Supplementary Note: Stepwise mutation of an antibody Fv modelled against a DUF4488 domain-containing protein from Flavobacterium

Target sequence: MNFTKNIFIGILFLYITTMSSQTTTSYLETNIQQHIVNKYWSNEAGTTGKVVLYFGQNQLSTYINQKKFGSGNYYFTNISCNDSSSIFDNSKIGNSSSGNYIKTDRYCYLIEISTNLQQIRMKKSYDNKWQTFYLLNNPNLPN
Starting Fv, heavy and light variable domains: VH: QVQLQESGAELVRPGASVKLSCKASGYTFTDYISNWVKQRPGQGLEWIGNIFLFLDFINYNQKFKDKATLTVDKSSNTAYIQLSSPTSEDSAVYYCTRSLPTENYWGQGTTLTVSA VL: DIQLTQSPALMSASPGEKVTMTCSASSSVDDLYWYQQKPRSSPKPWIYLASKLYSGVPARFSGSGSGTSYSLTISSMEAEDAATYYCQQLNLEFVTFGGGTKLELK

The predicted pose of the binder on its target:
């Protein structure tokens, strides 16, 4: 009786110890906009990556290979939205709205920031694929 | 040297699926955005869609979402556009392009004719 | 979705004339591009970032504008400048072309 219990406990302990090495990132649920806007977000931690996002007051700018690729109008919203059926409301440009969705001309993205404020993640509202970006301090990027 | 070589002219029957190709040379395909553009005879330029494989990003003009399918074969460095159920409205020149602000390259165009 | 409206759709100019055509956007754009297209040829990149000429573009061409209003100017028309000119905006999510301005030699 006790021999079989000890073997079972040992197997479970080994399983638990192999899983304990995993790390998770916690994300803020509210008040995220102020931590994201007027900042640069790189696809690579600690360096200027291939893709950098800049969340301006009115426009979301994209840099590819350290060159400005383009900008689009955007706003934060708390209204859940579908990518293809959402109507862009020009009156909301300028970050006067709040929430954890971003509406661009074409898409609606869920956006979240880590509790340490060092990374954001975004996905289209239907998508299962997150894209992660890291806070980039002191970027040397052209205007 | 950067080049975009498009497939040759195509003549197809209505409803026969067609796939046009654009082979890129002189660069790593995943580092750039690839676009497809349509131009009917005597008409303007219409954007069909783009692919940016670095972000797994594919976007379509809503007009073409049910008409066109964009794919890439990384091993051959070749982009494709597949047109479903072609009609005479699909008869056009199709261009592939590589977009960055200072490095803007266009293929020579592929003429597609859909016989009535 | 940003709409681009080019004016005029068709124009003529004599050699030596100054030519100006416009491109209006339905909302603010950051970067605007211009293309030149001649019959039976692919579009040629002409102007990028509203005002910068691609290599090989004659110095008589210039671009200007910001926000929603842009223009392409030819300081002195030459016969080889007869073509259709398209404006374009782009970002990561989409591309828009204007309807074109056809410039004919008078």

The modelled site on the target is built mostly from strands and the loops beside them. It offers an apolar patch (Val51, Ile64, Phe69, Phe133), several basic side chains (Lys50, Lys67, Lys68, Arg106, Lys124, Lys129) and a polar edge (Thr104, Asp105, Tyr107, Tyr109). In the starting Fv, heavy Ile33, Phe52 and Leu100 lie against the apolar patch, while heavy Asp31 and light Asp30 form salt bridges with Lys50 and Lys68. Light Glu93 and Phe94 cover the polar edge. Antibody residues are numbered sequentially along each chain. Structures and effects alike are computed: each effect reflects a structure prediction model's score for the interface, and no experiment has confirmed any of them. Each trial is compared with the parent sequence, meaning the best design so far.

1. Trial 1 combines heavy p.Asn59Leu + light p.Phe94Met. Computed binding stays about level, and the parent sequence is kept. Heavy Asn59 hydrogen-bonds to target Tyr107 and lies against it; Leu59 keeps only the packing. Light Phe94 rests on Asp105 and Arg106, whereas Met94 has just a marginal contact with Arg106. Elsewhere, the salt bridge from heavy Asp31 to Lys50 disappears, while heavy Phe52 gains packing against Lys50 and heavy Leu55 against Gln131. These gains may offset the losses, though the contacts cannot prove it.

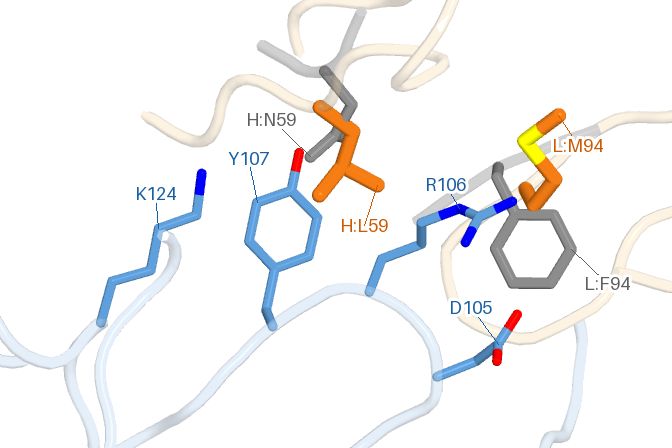
Heavy p.Asn59Leu and light p.Phe94Met near the target's Asp105, Arg106, Tyr107 and Lys124, with old side chains gray, new ones orange and target residues blue. Only one of the repeated predictions is pictured each time, with dashes for its possible hydrogen bonds; only those that persist from model to model count as bonds in the text.

2. Trial 2 combines heavy p.Asn59Thr + p.Leu100Tyr + p.Pro101Asn. The modelled interaction gets much weaker, so the parent sequence stands. In the parent, Asn59 bonds to Tyr107, Leu100 sits against Ile64 and Phe69, and Pro101 also covers Phe69. The model gives the variant no reliable placement, so its new contacts cannot be read. Nor can the loss be assigned to any one of the three mutations.

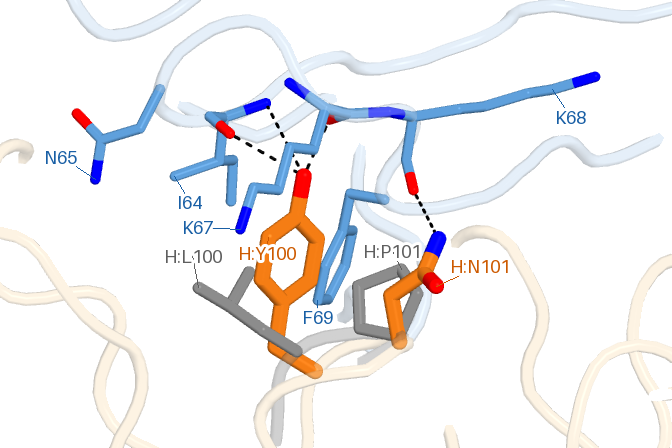
Heavy p.Leu100Tyr and p.Pro101Asn with the target's Ile64, Asn65, Lys67, Lys68 and Phe69.

3. Trial 3 combines heavy p.Leu100Asn + light p.Phe94Tyr. This pair is predicted to bind more tightly and becomes the new parent sequence. Heavy Asn100 gives up the packing of Leu100 against Ile64 and Phe69 and makes no lasting contact of its own. Light Tyr94 keeps the packing of Phe94 against Asp105 and Arg106 and adds a hydrogen bond to Asp105. A plausible reason is that tyrosine keeps the aromatic ring while adding a polar group, but the two mutations are not tested separately.

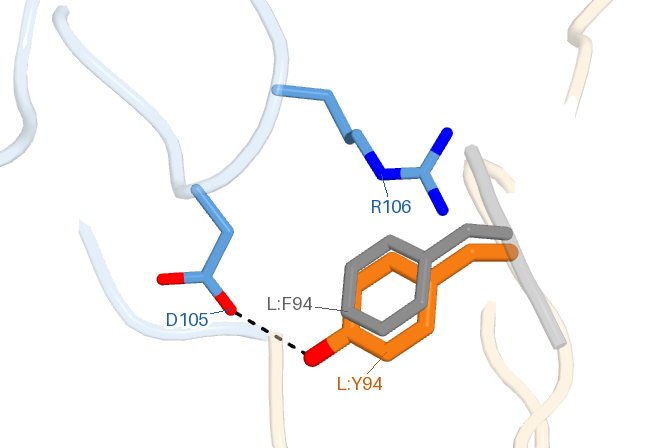
Light p.Phe94Tyr with the target's Asp105 and Arg106.

4. Trial 4 combines heavy p.Phe57His + light p.Asn91Lys. Computed binding goes down sharply, and the parent sequence is retained. Before the change, heavy Phe57 lies against Lys124, and light Asn91 packs against Gly70 and Ser71 while its side chain bonds to the backbone of Ser71. No trustworthy arrangement emerges for the variant. Lys91 may suffer from bringing a positive charge to a site already rich in lysine, but His57 could equally contribute.

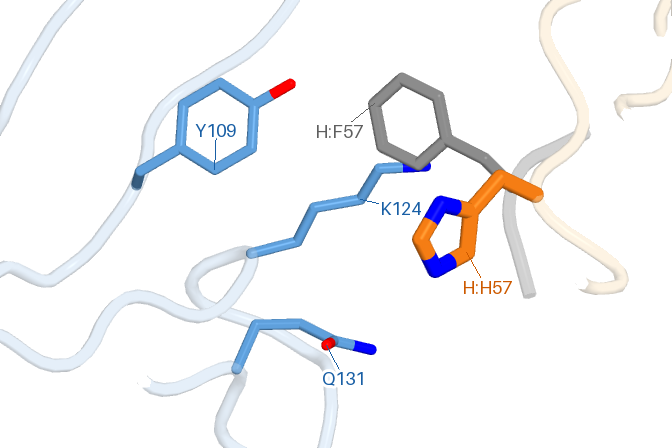
Heavy p.Phe57His, with the variant laid onto the earlier design's pose, and the target's Tyr109, Lys124 and Gln131.

5. Trial 5 combines light p.Ser28Glu + p.Leu92Lys. The variant is predicted to bind far more weakly, and the parent sequence does not change. The backbone of Ser28 hydrogen-bonds to Gln59, and Leu92 lightly contacts Thr62, Ile64 and Phe69. The variant's own contacts are too uncertain to interpret. A likely difficulty is the charge of Lys92 beside apolar Ile64 and Phe69; the share due to Glu28 is unknown.

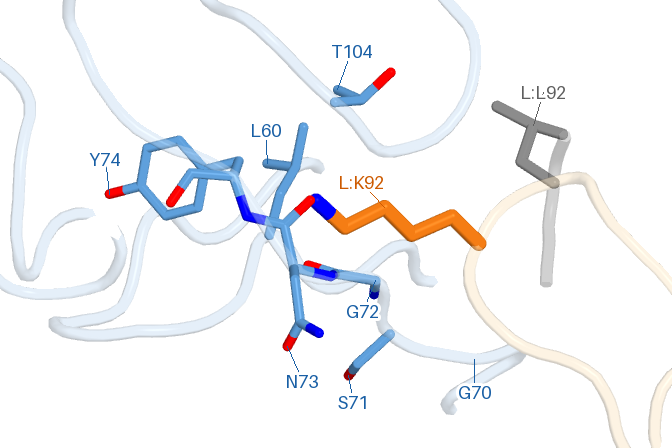
Light p.Leu92Lys, with the variant laid onto the earlier design's pose, and the target's Leu60, Gly70, Ser71, Gly72, Asn73, Tyr74 and Thr104.

6. Trial 6 combines heavy p.Tyr32Phe + p.Phe54Val + light p.Glu93Val. The modelled interaction gets weaker, leaving the parent sequence in place. Phe32 settles more firmly against Asn65, but Val54 keeps only Lys50 from a set that included Asn43 and Val51. Light Glu93 hydrogen-bonds to Thr104 and Tyr109; Val93 loses both bonds and turns to Phe69. The salt bridge between heavy Asp56 and Lys129 also goes. The loss probably owes something to valine being unable to replace the polar contacts of Glu93, although three mutations share the result.

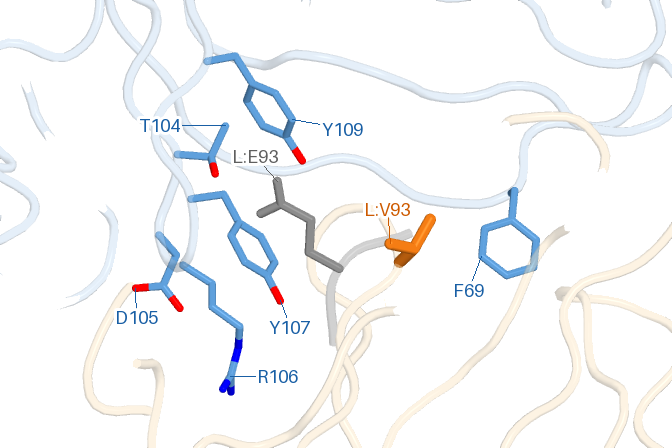
Light p.Glu93Val with the target's Phe69, Thr104, Asp105, Arg106, Tyr107 and Tyr109.

7. Trial 7 combines heavy p.Phe52Val + p.Ile58Ala + light p.Leu92Asn. Computed binding is essentially unchanged, and the parent sequence carries on. Phe52 covers Lys50, Val51 and Ile64, while Val52 meets Phe69 instead. The backbone of Ala58 hydrogen-bonds to Tyr107, where Ile58 had only loose contacts with Tyr107 and Lys124. Light Asn92 bonds through its side chain to the backbone of Ser71. The whole binder sits differently on the target, so the level result does not show that each mutation is harmless.

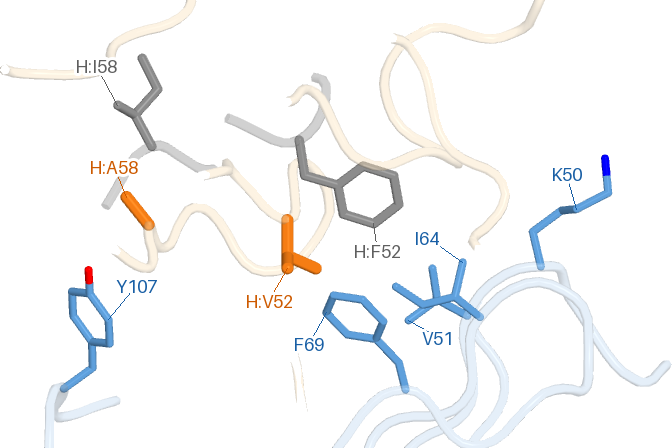
Heavy p.Phe52Val and p.Ile58Ala with the target's Lys50, Val51, Ile64, Phe69 and Tyr107.

8. Trial 8 combines heavy p.Ile33Arg + p.Phe54Tyr + p.Leu55Pro. Predicted binding is much weaker, so the parent sequence holds. Arg33 stays against Phe69 and bonds to its backbone, but leaves Ile64. Tyr54 gains a hydrogen bond to Asn43 and loses Lys50. Pro55 shifts from Val51 to Gln131, without the backbone hydrogen bond that Leu55 makes to Gln131. The salt bridge from Asp56 to Lys129 is lost too. One likely cost is the charge of Arg33 in a spot where isoleucine meets apolar neighbours, but the trial does not isolate it.

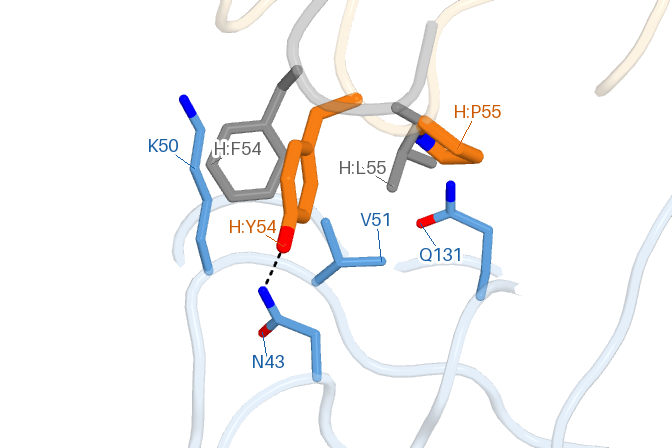
Heavy p.Phe54Tyr and p.Leu55Pro with the target's Asn43, Lys50, Val51 and Gln131.

9. Trial 9 combines heavy p.Phe57Leu + light p.Tyr94Asn. Computed binding goes down, and the parent sequence remains. Leu57 moves from Lys124 to Tyr107. Light Tyr94 had packed against Asp105 and Arg106 and bonded to Asp105; Asn94 has no stable partner on the target. Heavy Thr102 also loses its hydrogen bond to Lys67. Asparagine is smaller and has no aromatic ring, which may explain the empty space at position 94, but Leu57 may matter as well.

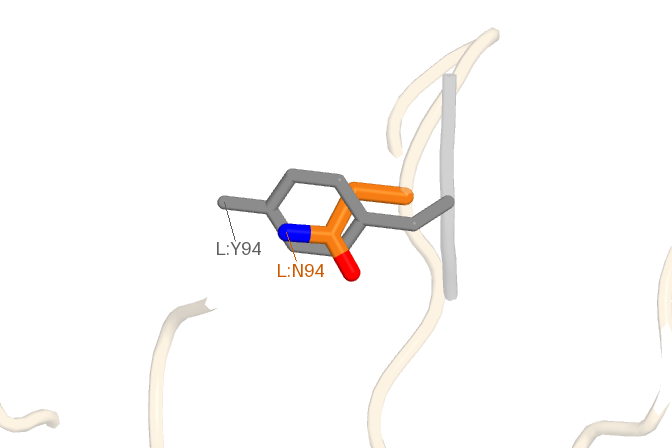
Light p.Tyr94Asn, with the old binder laid onto the new pose and no target residue close enough to be drawn.

10. Trial 10 combines heavy p.Phe52Ile + p.Asp56Tyr + light p.Ser27Leu. The variant is predicted to bind more weakly, and the parent sequence is kept. Ile52 has no steady contact where Phe52 covered Lys50, Val51 and Ile64. Tyr56 only grazes Lys129 and Gln131, and the salt bridge from Asp56 to Lys129 is gone. Light Leu27 trades a hydrogen bond to Asn73 for packing against Asn73 and Asn90. An uncharged tyrosine cannot replace that salt bridge, a probable part of the loss.

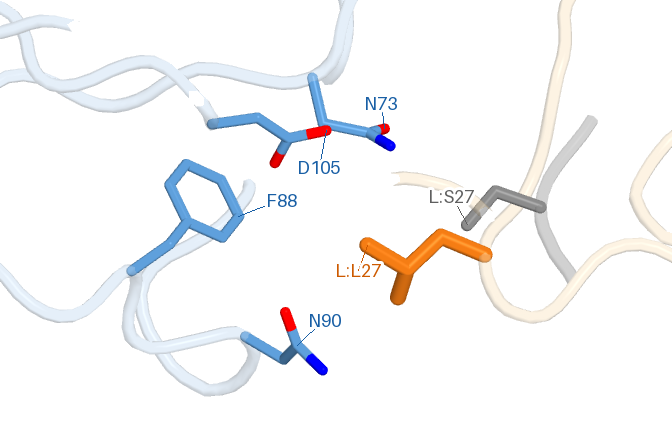
Light p.Ser27Leu with the target's Asn73, Phe88, Asn90 and Asp105.

11. Trial 11 combines heavy p.Phe52Ser + light p.Asp30Tyr + p.Glu93Leu. The modelled interaction gets far weaker, and the parent sequence is not replaced. In the parent, Phe52 covers Lys50, Val51 and Ile64; light Asp30 forms a salt bridge with Lys68 and bonds to Ser71; and light Glu93 bonds to Thr104 and Tyr109. The variant cannot be placed with confidence. Removing two acidic side chains from a basic surface is a reasonable suspect, with Ser52 a possible contributor.

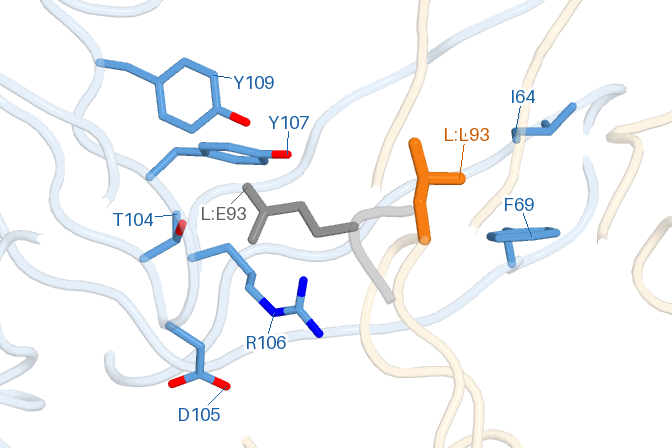
Light p.Glu93Leu, with the variant laid onto the earlier design's pose, and the target's Ile64, Phe69, Thr104, Asp105, Arg106, Tyr107 and Tyr109.

12. Trial 12 combines heavy p.Ile33Val + p.Phe54Leu. Computed binding goes up, and the pair enters the parent sequence. Val33 keeps the contact with Phe69 but drops Ile64. Leu54 keeps Lys50 and Val51 but drops Asn43. Both replacements are smaller and still apolar, so the character of the surface is preserved. Even so, the contacts become fewer, and they do not explain the gain.

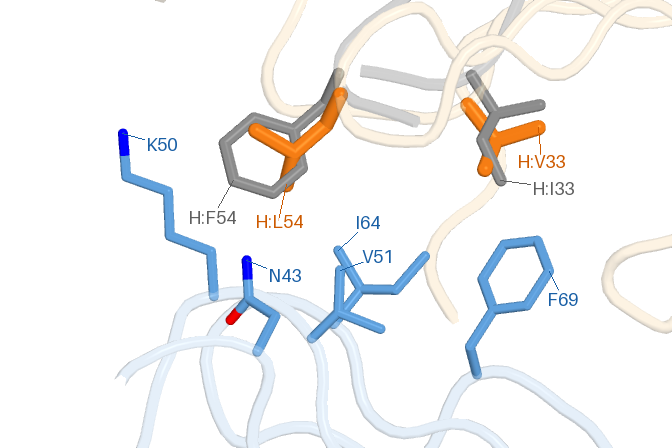
Heavy p.Ile33Val and p.Phe54Leu with the target's Asn43, Lys50, Val51, Ile64 and Phe69.

13. Trial 13 combines heavy p.Pro101Glu + light p.Ala50Thr + p.Asn91Ser. The variant is predicted to bind more tightly and becomes the parent sequence. Pro101 packs against Lys68 and Phe69; Glu101 keeps both, reaches Gly70 and adds a backbone-to-backbone hydrogen bond with Phe69. Light position 50 has no steady target contact before or after. Ser91 gives up Gly70 and Ser71 for a faint contact with Phe69. The negative charge of Glu101 beside Lys68 may help, but the three mutations are not separated.

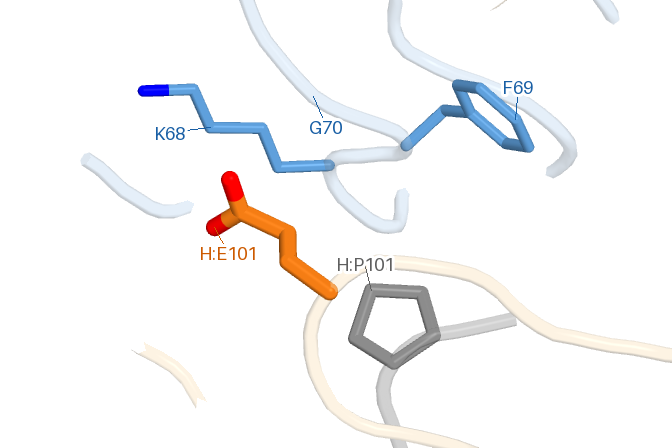
Heavy p.Pro101Glu with the target's Lys68, Phe69 and Gly70.

14. Trial 14 combines light p.Ser27Tyr + p.Leu90Tyr + p.Tyr94Leu. The modelled interaction gets weaker, and the parent sequence stays. Tyr27 gains packing against Asn90 and Asp105 and a hydrogen bond to Asp105. Tyr90 still covers Phe69 and also bonds to its backbone. Leu94 keeps only Arg106, losing the hydrogen bond and packing that Tyr94 gives to Asp105. A leucine side chain cannot form that bond, which may outweigh the gains, though the contacts alone do not settle it.

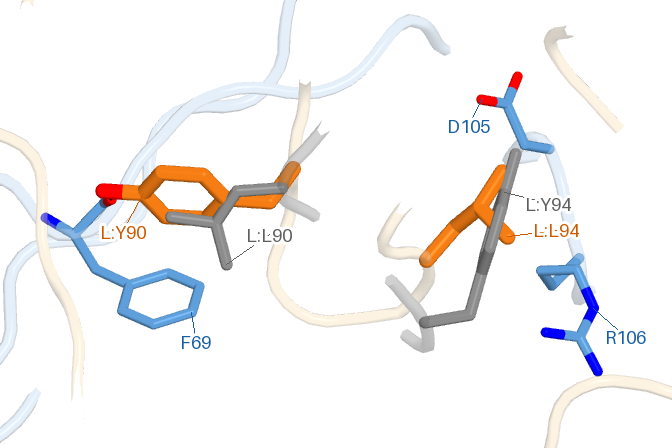
Light p.Leu90Tyr and p.Tyr94Leu with the target's Phe69, Asp105 and Arg106.

The best design overall is the one from trial 13, predicted to bind far more tightly than the starting Fv. It carries heavy p.Ile33Val + p.Phe54Leu + p.Leu100Asn + p.Pro101Glu and light p.Ala50Thr + p.Asn91Ser + p.Phe94Tyr.

Best design, heavy and light variable domains: VH: QVQLQESGAELVRPGASVKLSCKASGYTFTDYVSNWVKQRPGQGLEWIGNIFLLLDFINYNQKFKDKATLTVDKSSNTAYIQLSSPTSEDSAVYYCTRSNETENYWGQGTTLTVSA VL: DIQLTQSPALMSASPGEKVTMTCSASSSVDDLYWYQQKPRSSPKPWIYLTSKLYSGVPARFSGSGSGTSYSLTISSMEAEDAATYYCQQLSLEYVTFGGGTKLELK

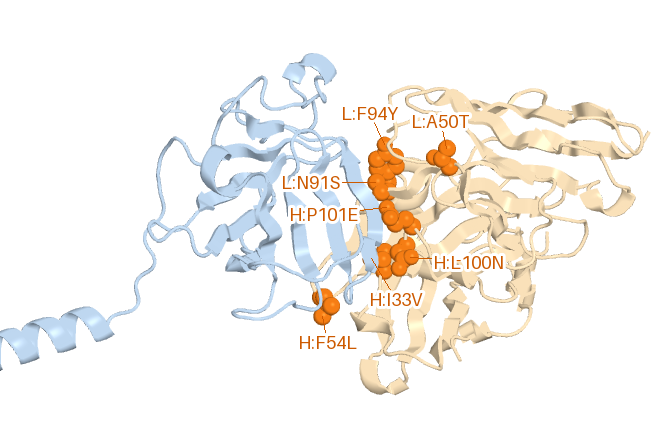
The whole final complex, with the target pale blue, the binder pale orange, and side chains that differ from the start shown as orange spheres.

What this target wants from a binder. The predictions favor acidic side chains facing its basic residues: heavy Asp31 at Lys50, Asp56 at Lys129 and Glu101 beside Lys68. Light Glu93 suits the polar edge, and both apolar replacements there fall in weakened variants. Light position 94 favors tyrosine, which pairs a ring with a hydrogen bond to Asp105; asparagine and leucine each appear in weaker combinations. Around Val51 and Phe69, heavy positions 33, 52, 54 and 55 favor apolar side chains of suitable size: Val33, Phe52, Leu54 and Leu55. Apolar character alone is not enough, since Val54 and Ile52 occur in weaker designs. Heavy position 100 accepts asparagine. The predictions advise against lysine at light positions 91 and 92 and arginine at heavy position 33. Because every trial joins several mutations, these are leanings to test one at a time, not settled rules.